# Mutating a nanobody against a DUF2188 domain

The starting design was a 124-residue nanobody with no reliably predicted position on its target, a DUF2188 domain-containing protein from Bacteroidota.

Target sequence: MPWYNGDYPPSYKNQPLKLQEKAVEIANAMLEEGEEEGTAIATGLKLAREYFENEEKKKTKDKD

Starting nanobody: QVQLVESGGGLVQTGDSLRLSCAASGRIPRNYPMGWFRQAPGKERELVAAIFLIVGLTYYADFAKGRFTISRDNAKNMLYLRMSSLKPEDTAVYYCAARRISPNWPDFSNADYWGQGTQVTVSS

All structures and binding outcomes here were computed, not measured. Residues are numbered sequentially along each chain, not by an antibody scheme. Every mutation lay in the nanobody's binding loops (CDR1, CDR2 and CDR3), and target residues are identified as such.

## p.Tyr32Phe, p.Ile54Phe and p.Gly56Asn

Tyr32 in CDR1 shed its hydroxyl, while Ile54 and Gly56 in CDR2 grew larger. None had assignable contacts. In this mutant, predicted target binding was roughly preserved. It too lacked a reliable pose, and the starting design remained the running best.

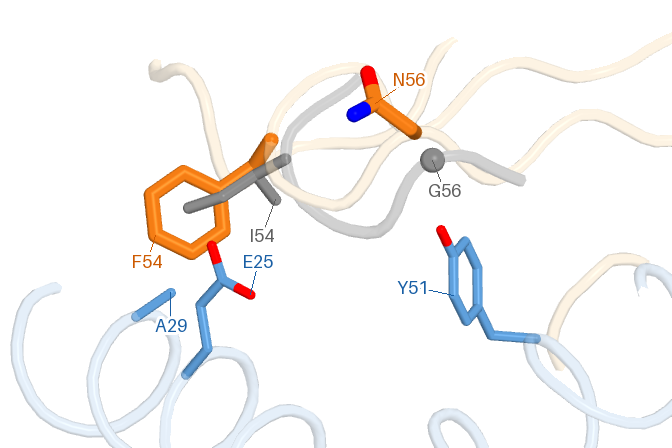
Mutations p.Ile54Phe and p.Gly56Asn (old side chains gray, new orange) with target Glu25, Ala29 and Tyr51 (blue). In every panel, a dashed line is a polar contact in that particular model; the discussion ignores those that don't recur across predictions.

## p.Val55Asp, p.Ile101Arg and p.Trp105His

Three hydrophobic residues in CDR2 and CDR3, without known partners, became polar or charged. Binding-wise, the variant was predicted to be impaired and was dropped. No dependable pose was available to explain why.

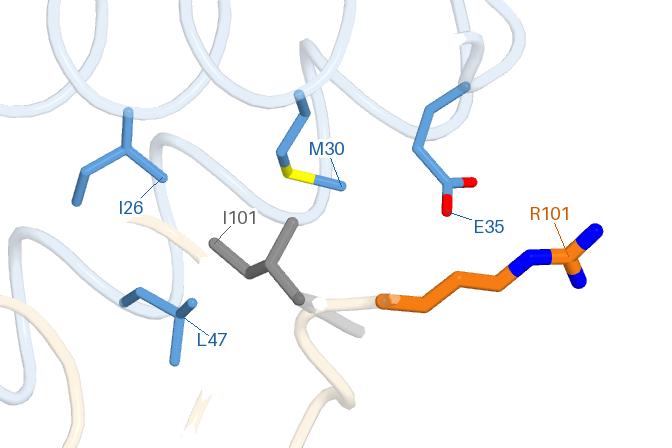
Mutation p.Ile101Arg with target Ile26, Met30, Glu35 and Leu47.

## p.Pro106Asp

Pro106 in CDR3, also without defined contacts, became aspartate. The variant's predicted affinity rose above the running best, and it was carried forward. A credible pose emerged, with Asp106 grazing target Lys46. Opposite charges may have helped, as may freeing the backbone from proline's ring.

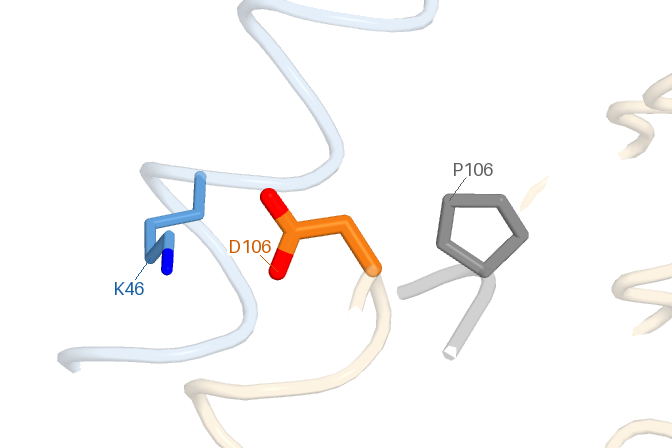
Mutation p.Pro106Asp with target Lys46, the old binder laid onto the new pose.

## p.Pro29Asn, p.Asn31Arg and p.Arg100Tyr

In CDR1, Pro29 grazed target Glu33, while Asn31 lay against it and hydrogen-bonded to target Glu35. Arg100 in CDR3 formed a salt bridge with that same Glu35. The mutant's computed binding was greatly diminished, and it was discarded. The pose became uncertain, perhaps because both polar links to target Glu35 were removed.

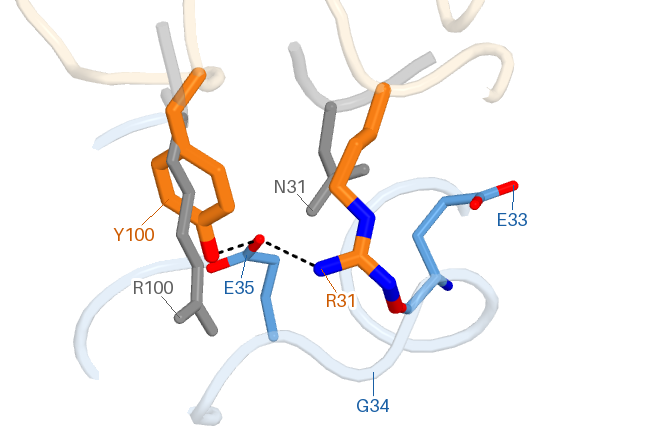
Mutations p.Asn31Arg and p.Arg100Tyr with target Glu33, Gly34 and Glu35.

## p.Phe108Arg

Phe108 in CDR3 had no lasting target contact. In predicted binding, the arginine variant was impaired and was set aside. It could no longer be placed reliably, which direct contacts did not explain.

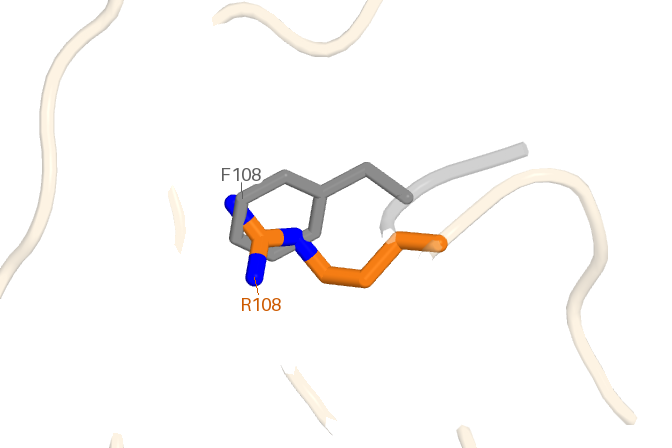
Mutation p.Phe108Arg, with no target residue close enough to draw.

## p.Gly56Asp, p.Ser102Tyr and p.Phe108Arg

Of the three original residues, only Ser102 in CDR3 reached the target, brushing its Thr43. The variant's modelled affinity exceeded the running best, and all three mutations were kept.

Tyr102 still only brushed target Thr43, Arg108 found no partner, and Asp56 sat near the like charge of target Glu55. Elsewhere, Arg30 gained a backbone hydrogen bond to target Glu33 and Ile54 met target Ile26, although Arg100 and Trp105 lost packing. The benefit may therefore have been indirect, and it came with a mutation, p.Phe108Arg, that had been unfavorable alone.

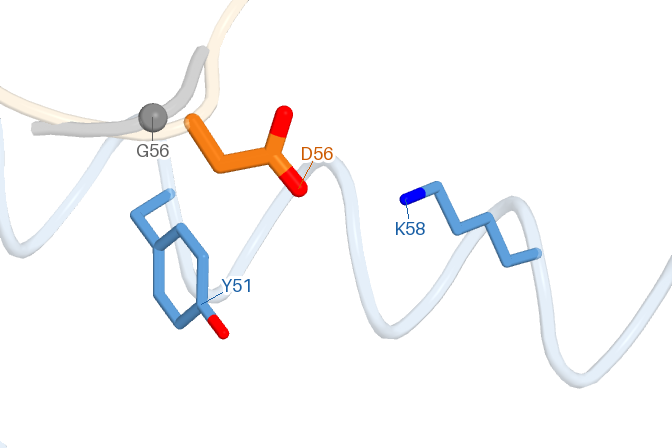
Mutation p.Gly56Asp with target Tyr51 and Lys58.

## p.Pro33Val, p.Ile54Val and p.Asn104Asp

Pro33 in CDR1 had no steady partner, Ile54 rested on target Ile26, Ala29 and Met30, and Asn104 in CDR3 skimmed target Lys46. This mutant's predicted binding was enhanced, making it the running best.

Val54 retained only target Ile26, and neither Val33 nor Asp104 held a contact. However, Pro29, Asn31 and Trp105 settled against target Glu33, Met30 and Leu47, respectively, while Ile101 left target Thr43. The loops may have fitted better as a whole.

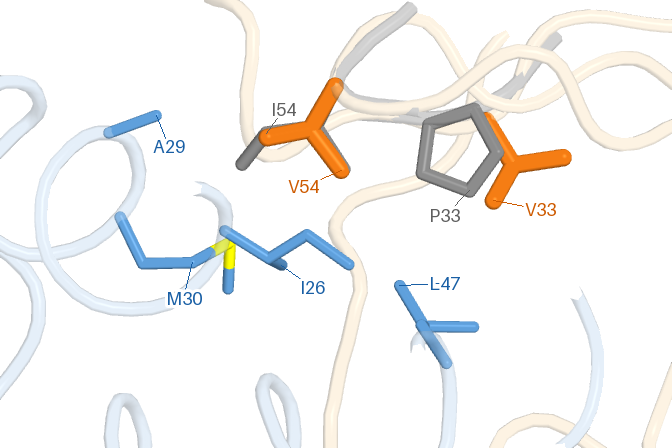
Mutations p.Ile54Val and p.Pro33Val with target Ile26, Ala29, Met30 and Leu47.

## p.Pro29Met

Pro29 lay against target Glu33. Binding-wise, the methionine variant was modelled as impaired and was not kept. Met29 maintained that contact, but Tyr59 in CDR2 lost its hydrogen bond to target Glu50. Proline's rigidity may have helped position CDR1.

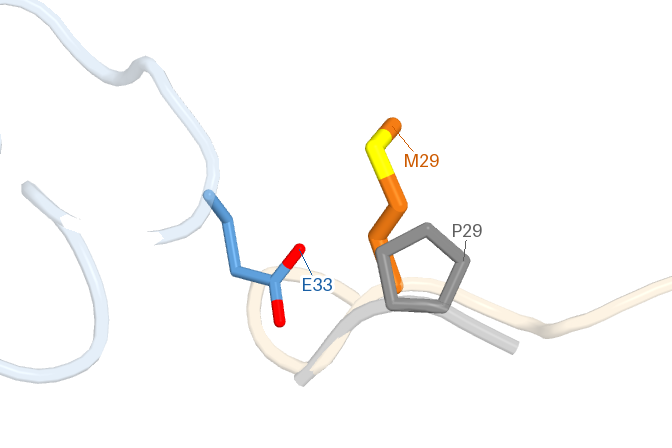
Mutation p.Pro29Met with target Glu33.

## p.Trp105Asp

Trp105 leaned on target Lys46 and Leu47. The aspartate variant's expected affinity stayed about level with the running best, which was retained. Asp105 only grazed target Lys46, and Tyr59 and Ile101 lost contacts, while Pro103 gained target Ala42. The large ring appeared dispensable.

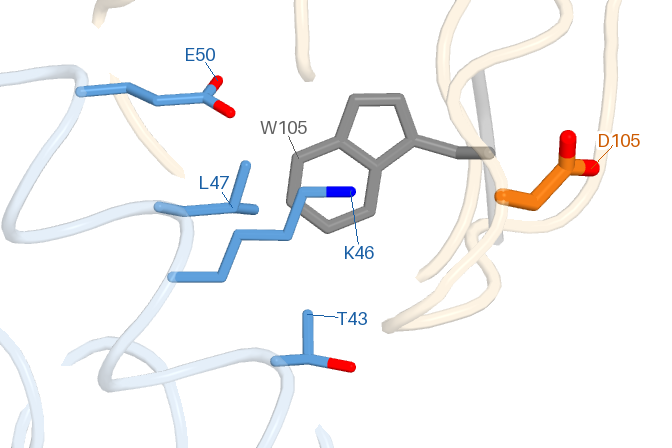
Mutation p.Trp105Asp with target Thr43, Lys46, Leu47 and Glu50.

## p.Pro29Ser, p.Val54Leu and p.Ile101Leu

Pro29, Val54 and Ile101 touched target Glu33, Ile26 and Met30, respectively. The mutant's predicted binding was sharply diminished, and it was rejected. Ser29 hydrogen-bonded to target Glu33, Leu54 moved to target Ala29 and Met30, and Leu101 reached target Thr43 and Leu47. Asn31 lost its hold on target Glu35, which may have outweighed the new contacts.

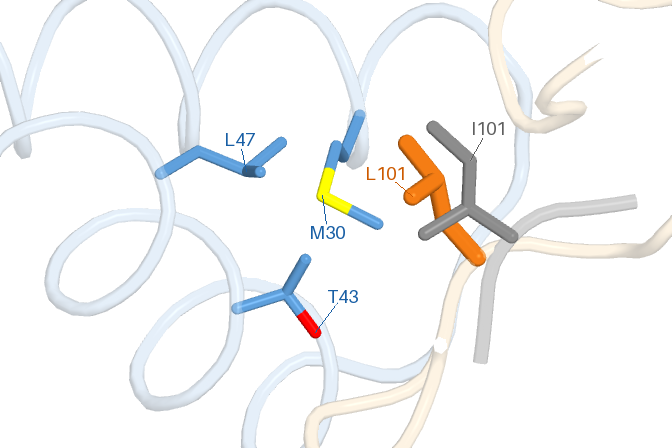
Mutation p.Ile101Leu with target Met30, Thr43 and Leu47.

## p.Arg27Lys, p.Leu57Lys and p.Pro103Gln

Arg27 in CDR1 formed a salt bridge with target Glu33, and Leu57 in CDR2 covered target Leu47, Glu50, Tyr51 and Asn54. Pro103 in CDR3 sat on target Thr39, with a backbone hydrogen bond to target Lys46. In computed binding, the variant was severely impaired and was dropped. No reliable pose remained, possibly because long polar side chains fitted poorly where leucine and proline had packed.

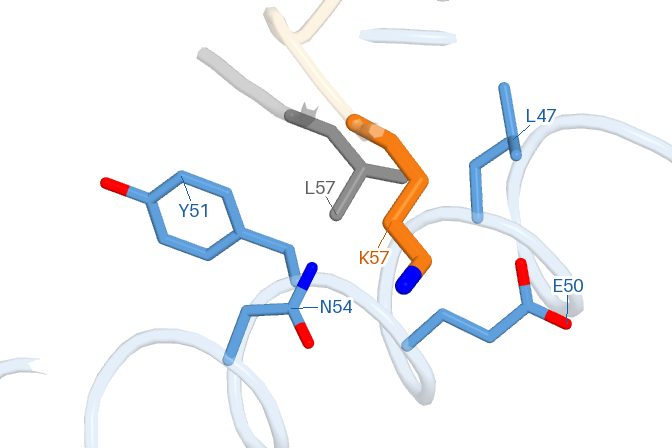
Mutation p.Leu57Lys with target Leu47, Glu50, Tyr51 and Asn54.

## p.Arg30Thr, p.Asn31Ile and p.Tyr59Arg

Arg30 in CDR1 formed salt bridges with target Glu32 and Glu33, while Asn31 and Tyr59 hydrogen-bonded to target Glu35 and Glu50, respectively. The variant's predicted affinity sank far below the running best. Thr30 hydrogen-bonded to target Glu33 but offered no charge, and Ile31 lost target Glu35. A new salt bridge from Arg59 to target Glu50 apparently could not compensate.

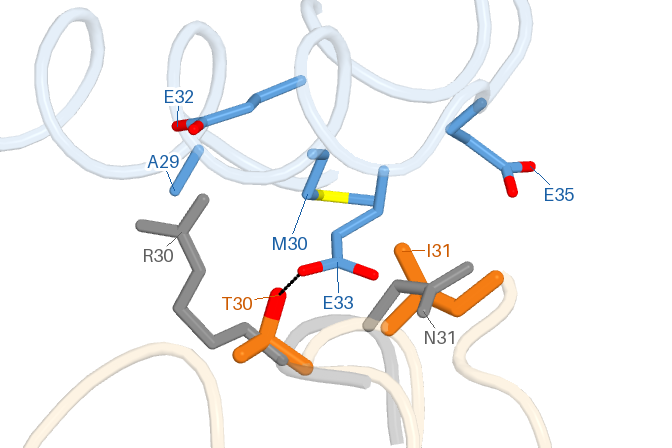
Mutations p.Asn31Ile and p.Arg30Thr with target Ala29, Met30, Glu32, Glu33 and Glu35.

## p.Arg27His, p.Arg30Gln and p.Arg100Met

Together, these arginines paired with target Glu32, Glu33 and Glu35. The mutant's modelled binding was greatly diminished, and it was discarded. His27 had no steady partner, Gln30 kept packing and a backbone hydrogen bond with target Glu33, and Met100 scarcely reached target Glu35. Loss of the salt bridges was the likely cause.

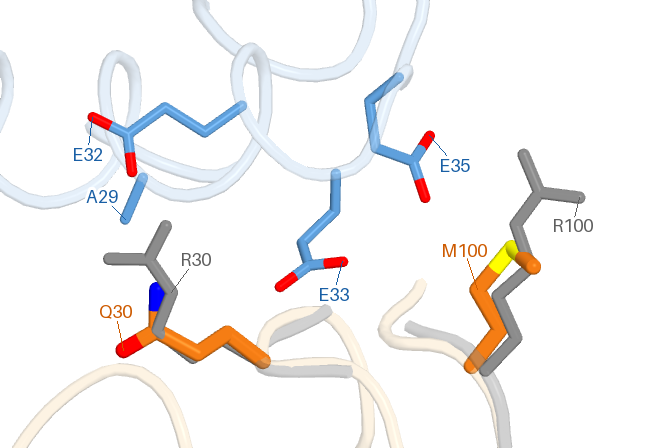
Mutations p.Arg30Gln and p.Arg100Met with target Ala29, Glu32, Glu33 and Glu35.

## p.Asn31Gly, p.Val55Ile and p.Pro103Arg

Asn31 engaged target Met30, Glu33 and Glu35; Val55 touched target Ile26, Leu47 and Tyr51; and Pro103 held target Thr39 and Lys46. Binding-wise, the variant was predicted to be heavily impaired and was rejected. Ile55 still packed, against target Lys22, Ile26 and Tyr51, but Gly31 made only glancing contacts and Arg103 none that lasted. Arg30 also lost its salt bridge to target Glu33, suggesting that CDR1 and CDR3 had both loosened.

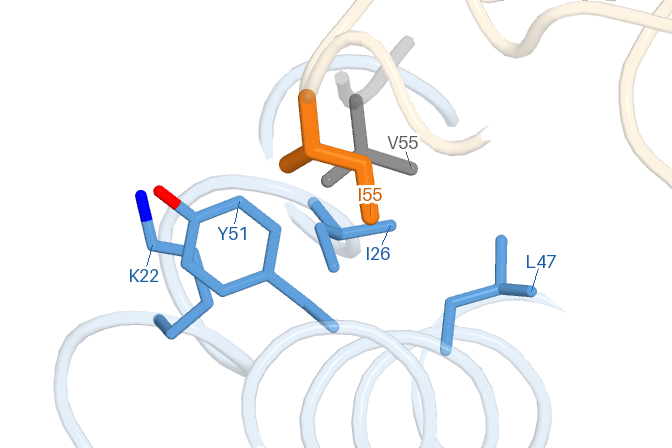
Mutation p.Val55Ile with target Lys22, Ile26, Leu47 and Tyr51.

## p.Phe52Tyr, p.Ile101Tyr and p.Trp105Thr

Phe52 in CDR2 touched target Leu47, Ile101 touched target Met30, and Trp105 covered target Lys46 and Leu47. The variant's computed affinity rose above the running best, and all three mutations were adopted.

Tyr52 stayed on target Leu47, Tyr101 lay across target Thr43 and Leu47, and Thr105 disengaged. Val54 gained target Met30 and Pro103 gained target Ala42, although Pro29 loosened and Tyr59 lost its hydrogen bond. Tyr101 may have taken over the tryptophan's packing role, but its contribution was not isolated.

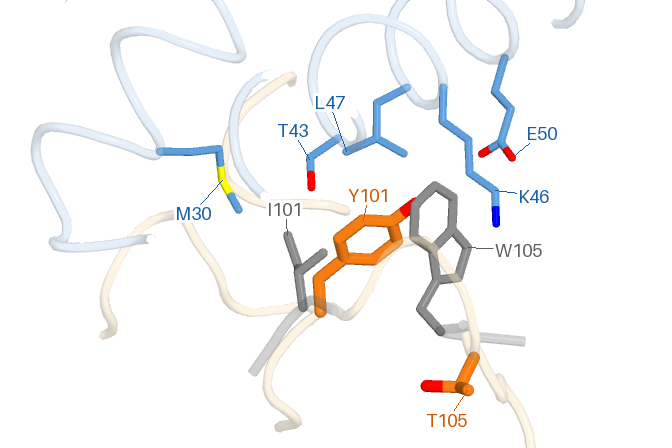
Mutations p.Ile101Tyr and p.Trp105Thr with target Met30, Thr43, Lys46, Leu47 and Glu50.

## p.Asn31Tyr, p.Val55Phe and p.Asp106Gln

Asn31 hydrogen-bonded to target Glu35, Val55 nestled against target Ile26 and Tyr51, and Asp106 grazed target Lys46. This mutant's expected binding was steeply diminished, and it was dropped. Its placement became uncertain, perhaps because two aromatic rings crowded sites suited to smaller residues.

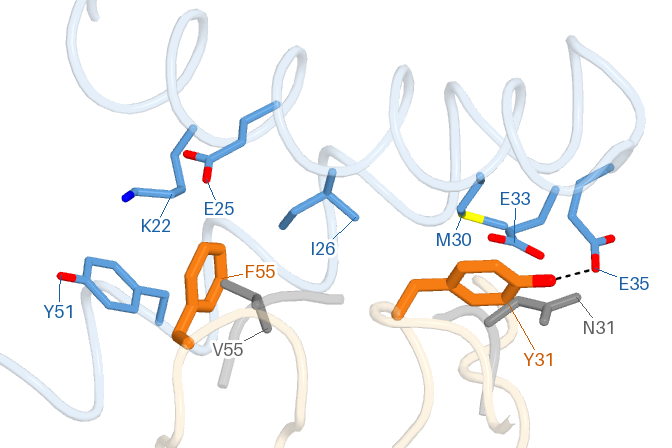
Mutations p.Asn31Tyr and p.Val55Phe with target Lys22, Glu25, Ile26, Met30, Glu33, Glu35 and Tyr51.

## p.Pro29His, p.Asn31Ile and p.Pro103Gln

Pro29 brushed target Glu33, Asn31 bonded to target Glu35, and Pro103 rested on target Thr39 and Ala42. In predicted binding, the variant was severely impaired and was set aside. It had no dependable pose, plausibly because it lacked both the asparagine amide and two loop-stiffening prolines.

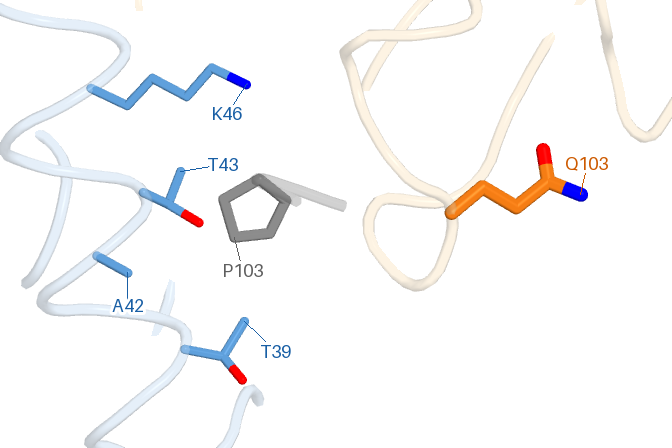
Mutation p.Pro103Gln with target Thr39, Ala42, Thr43 and Lys46, the variant laid onto the earlier pose.

## p.Pro29Arg, p.Thr58Ser and p.Pro103Ala

Pro29 and Pro103 had the contacts just described, and Thr58 in CDR2 skimmed target Asn54. The variant's modelled affinity fell below the running best. Arg29 lay against target Glu33, and Ser58 behaved like threonine. Ala103 kept the backbone hydrogen bond to target Lys46 but lost target Thr39 and Ala42, suggesting that the proline ring supplied useful packing.

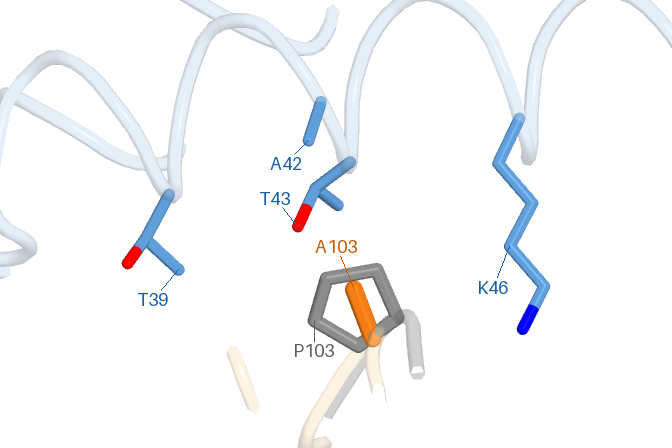
Mutation p.Pro103Ala with target Thr39, Ala42, Thr43 and Lys46.

## p.Arg30Asn, p.Tyr52Phe and p.Tyr101Asp

Arg30 paired with target Glu32 and Glu33, and both tyrosines touched target Leu47. The mutant's predicted binding was greatly diminished, and it was rejected. Asn30 hydrogen-bonded to target Glu33 without salt bridges, while Phe52 preserved its contact. Asp101 traded packing for a salt bridge with target Lys46, which lost its bond to the nanobody's Pro103. The new charge pair probably could not repay these losses.

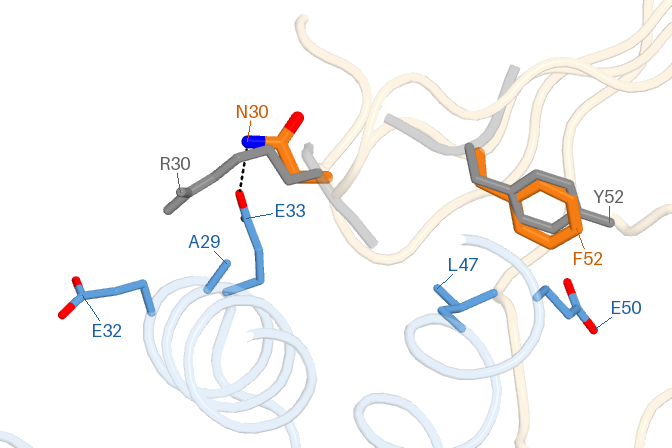
Mutations p.Arg30Asn and p.Tyr52Phe with target Ala29, Glu32, Glu33, Leu47 and Glu50.

## The final design and the target's preferences

The best design carried p.Pro33Val, p.Phe52Tyr, p.Ile54Val, p.Gly56Asp, p.Ile101Tyr, p.Ser102Tyr, p.Asn104Asp, p.Trp105Thr, p.Pro106Asp and p.Phe108Arg. Its predicted binding far surpassed that of the starting design, and its interface was modelled with confidence.

Final nanobody: QVQLVESGGGLVQTGDSLRLSCAASGRIPRNYVMGWFRQAPGKERELVAAIYLVVDLTYYADFAKGRFTISRDNAKNMLYLRMSSLKPEDTAVYYCAARRYYPDTDDRSNADYWGQGTQVTVSS

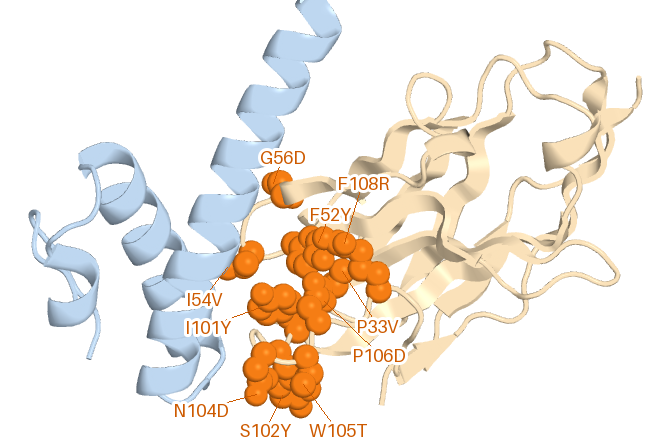
The final complex, with the target pale blue, the binder pale orange and side chains differing from the start as orange spheres.

At the target's acidic patch of Glu32, Glu33 and Glu35, the predictions favored arginines at binder positions 27, 30 and 100, with a compact, hydrogen-bonding asparagine at 31. Every variant replacing any of these fared far worse, although each also carried other mutations.

Along the target's helices, they favored hydrophobic packing. Binder Val54 and Val55 together covered target Ile26, Met30 and Tyr51, binder Tyr52 and Tyr101 met target Leu47, and binder Leu57 lay against target Glu50 and Asn54. Binder Pro103 fitted onto target Thr39 and Ala42 while bonding through the backbone to target Lys46.

Single mutations in the binder favored aspartate over proline at 106 and proline over methionine at 29, and suggested that 105 needed no large ring. Less directly, the combined mutations argued against neutralizing the interface arginines, replacing Asn31 or Pro103, enlarging Val55, or placing charge at positions 55, 57 and 101.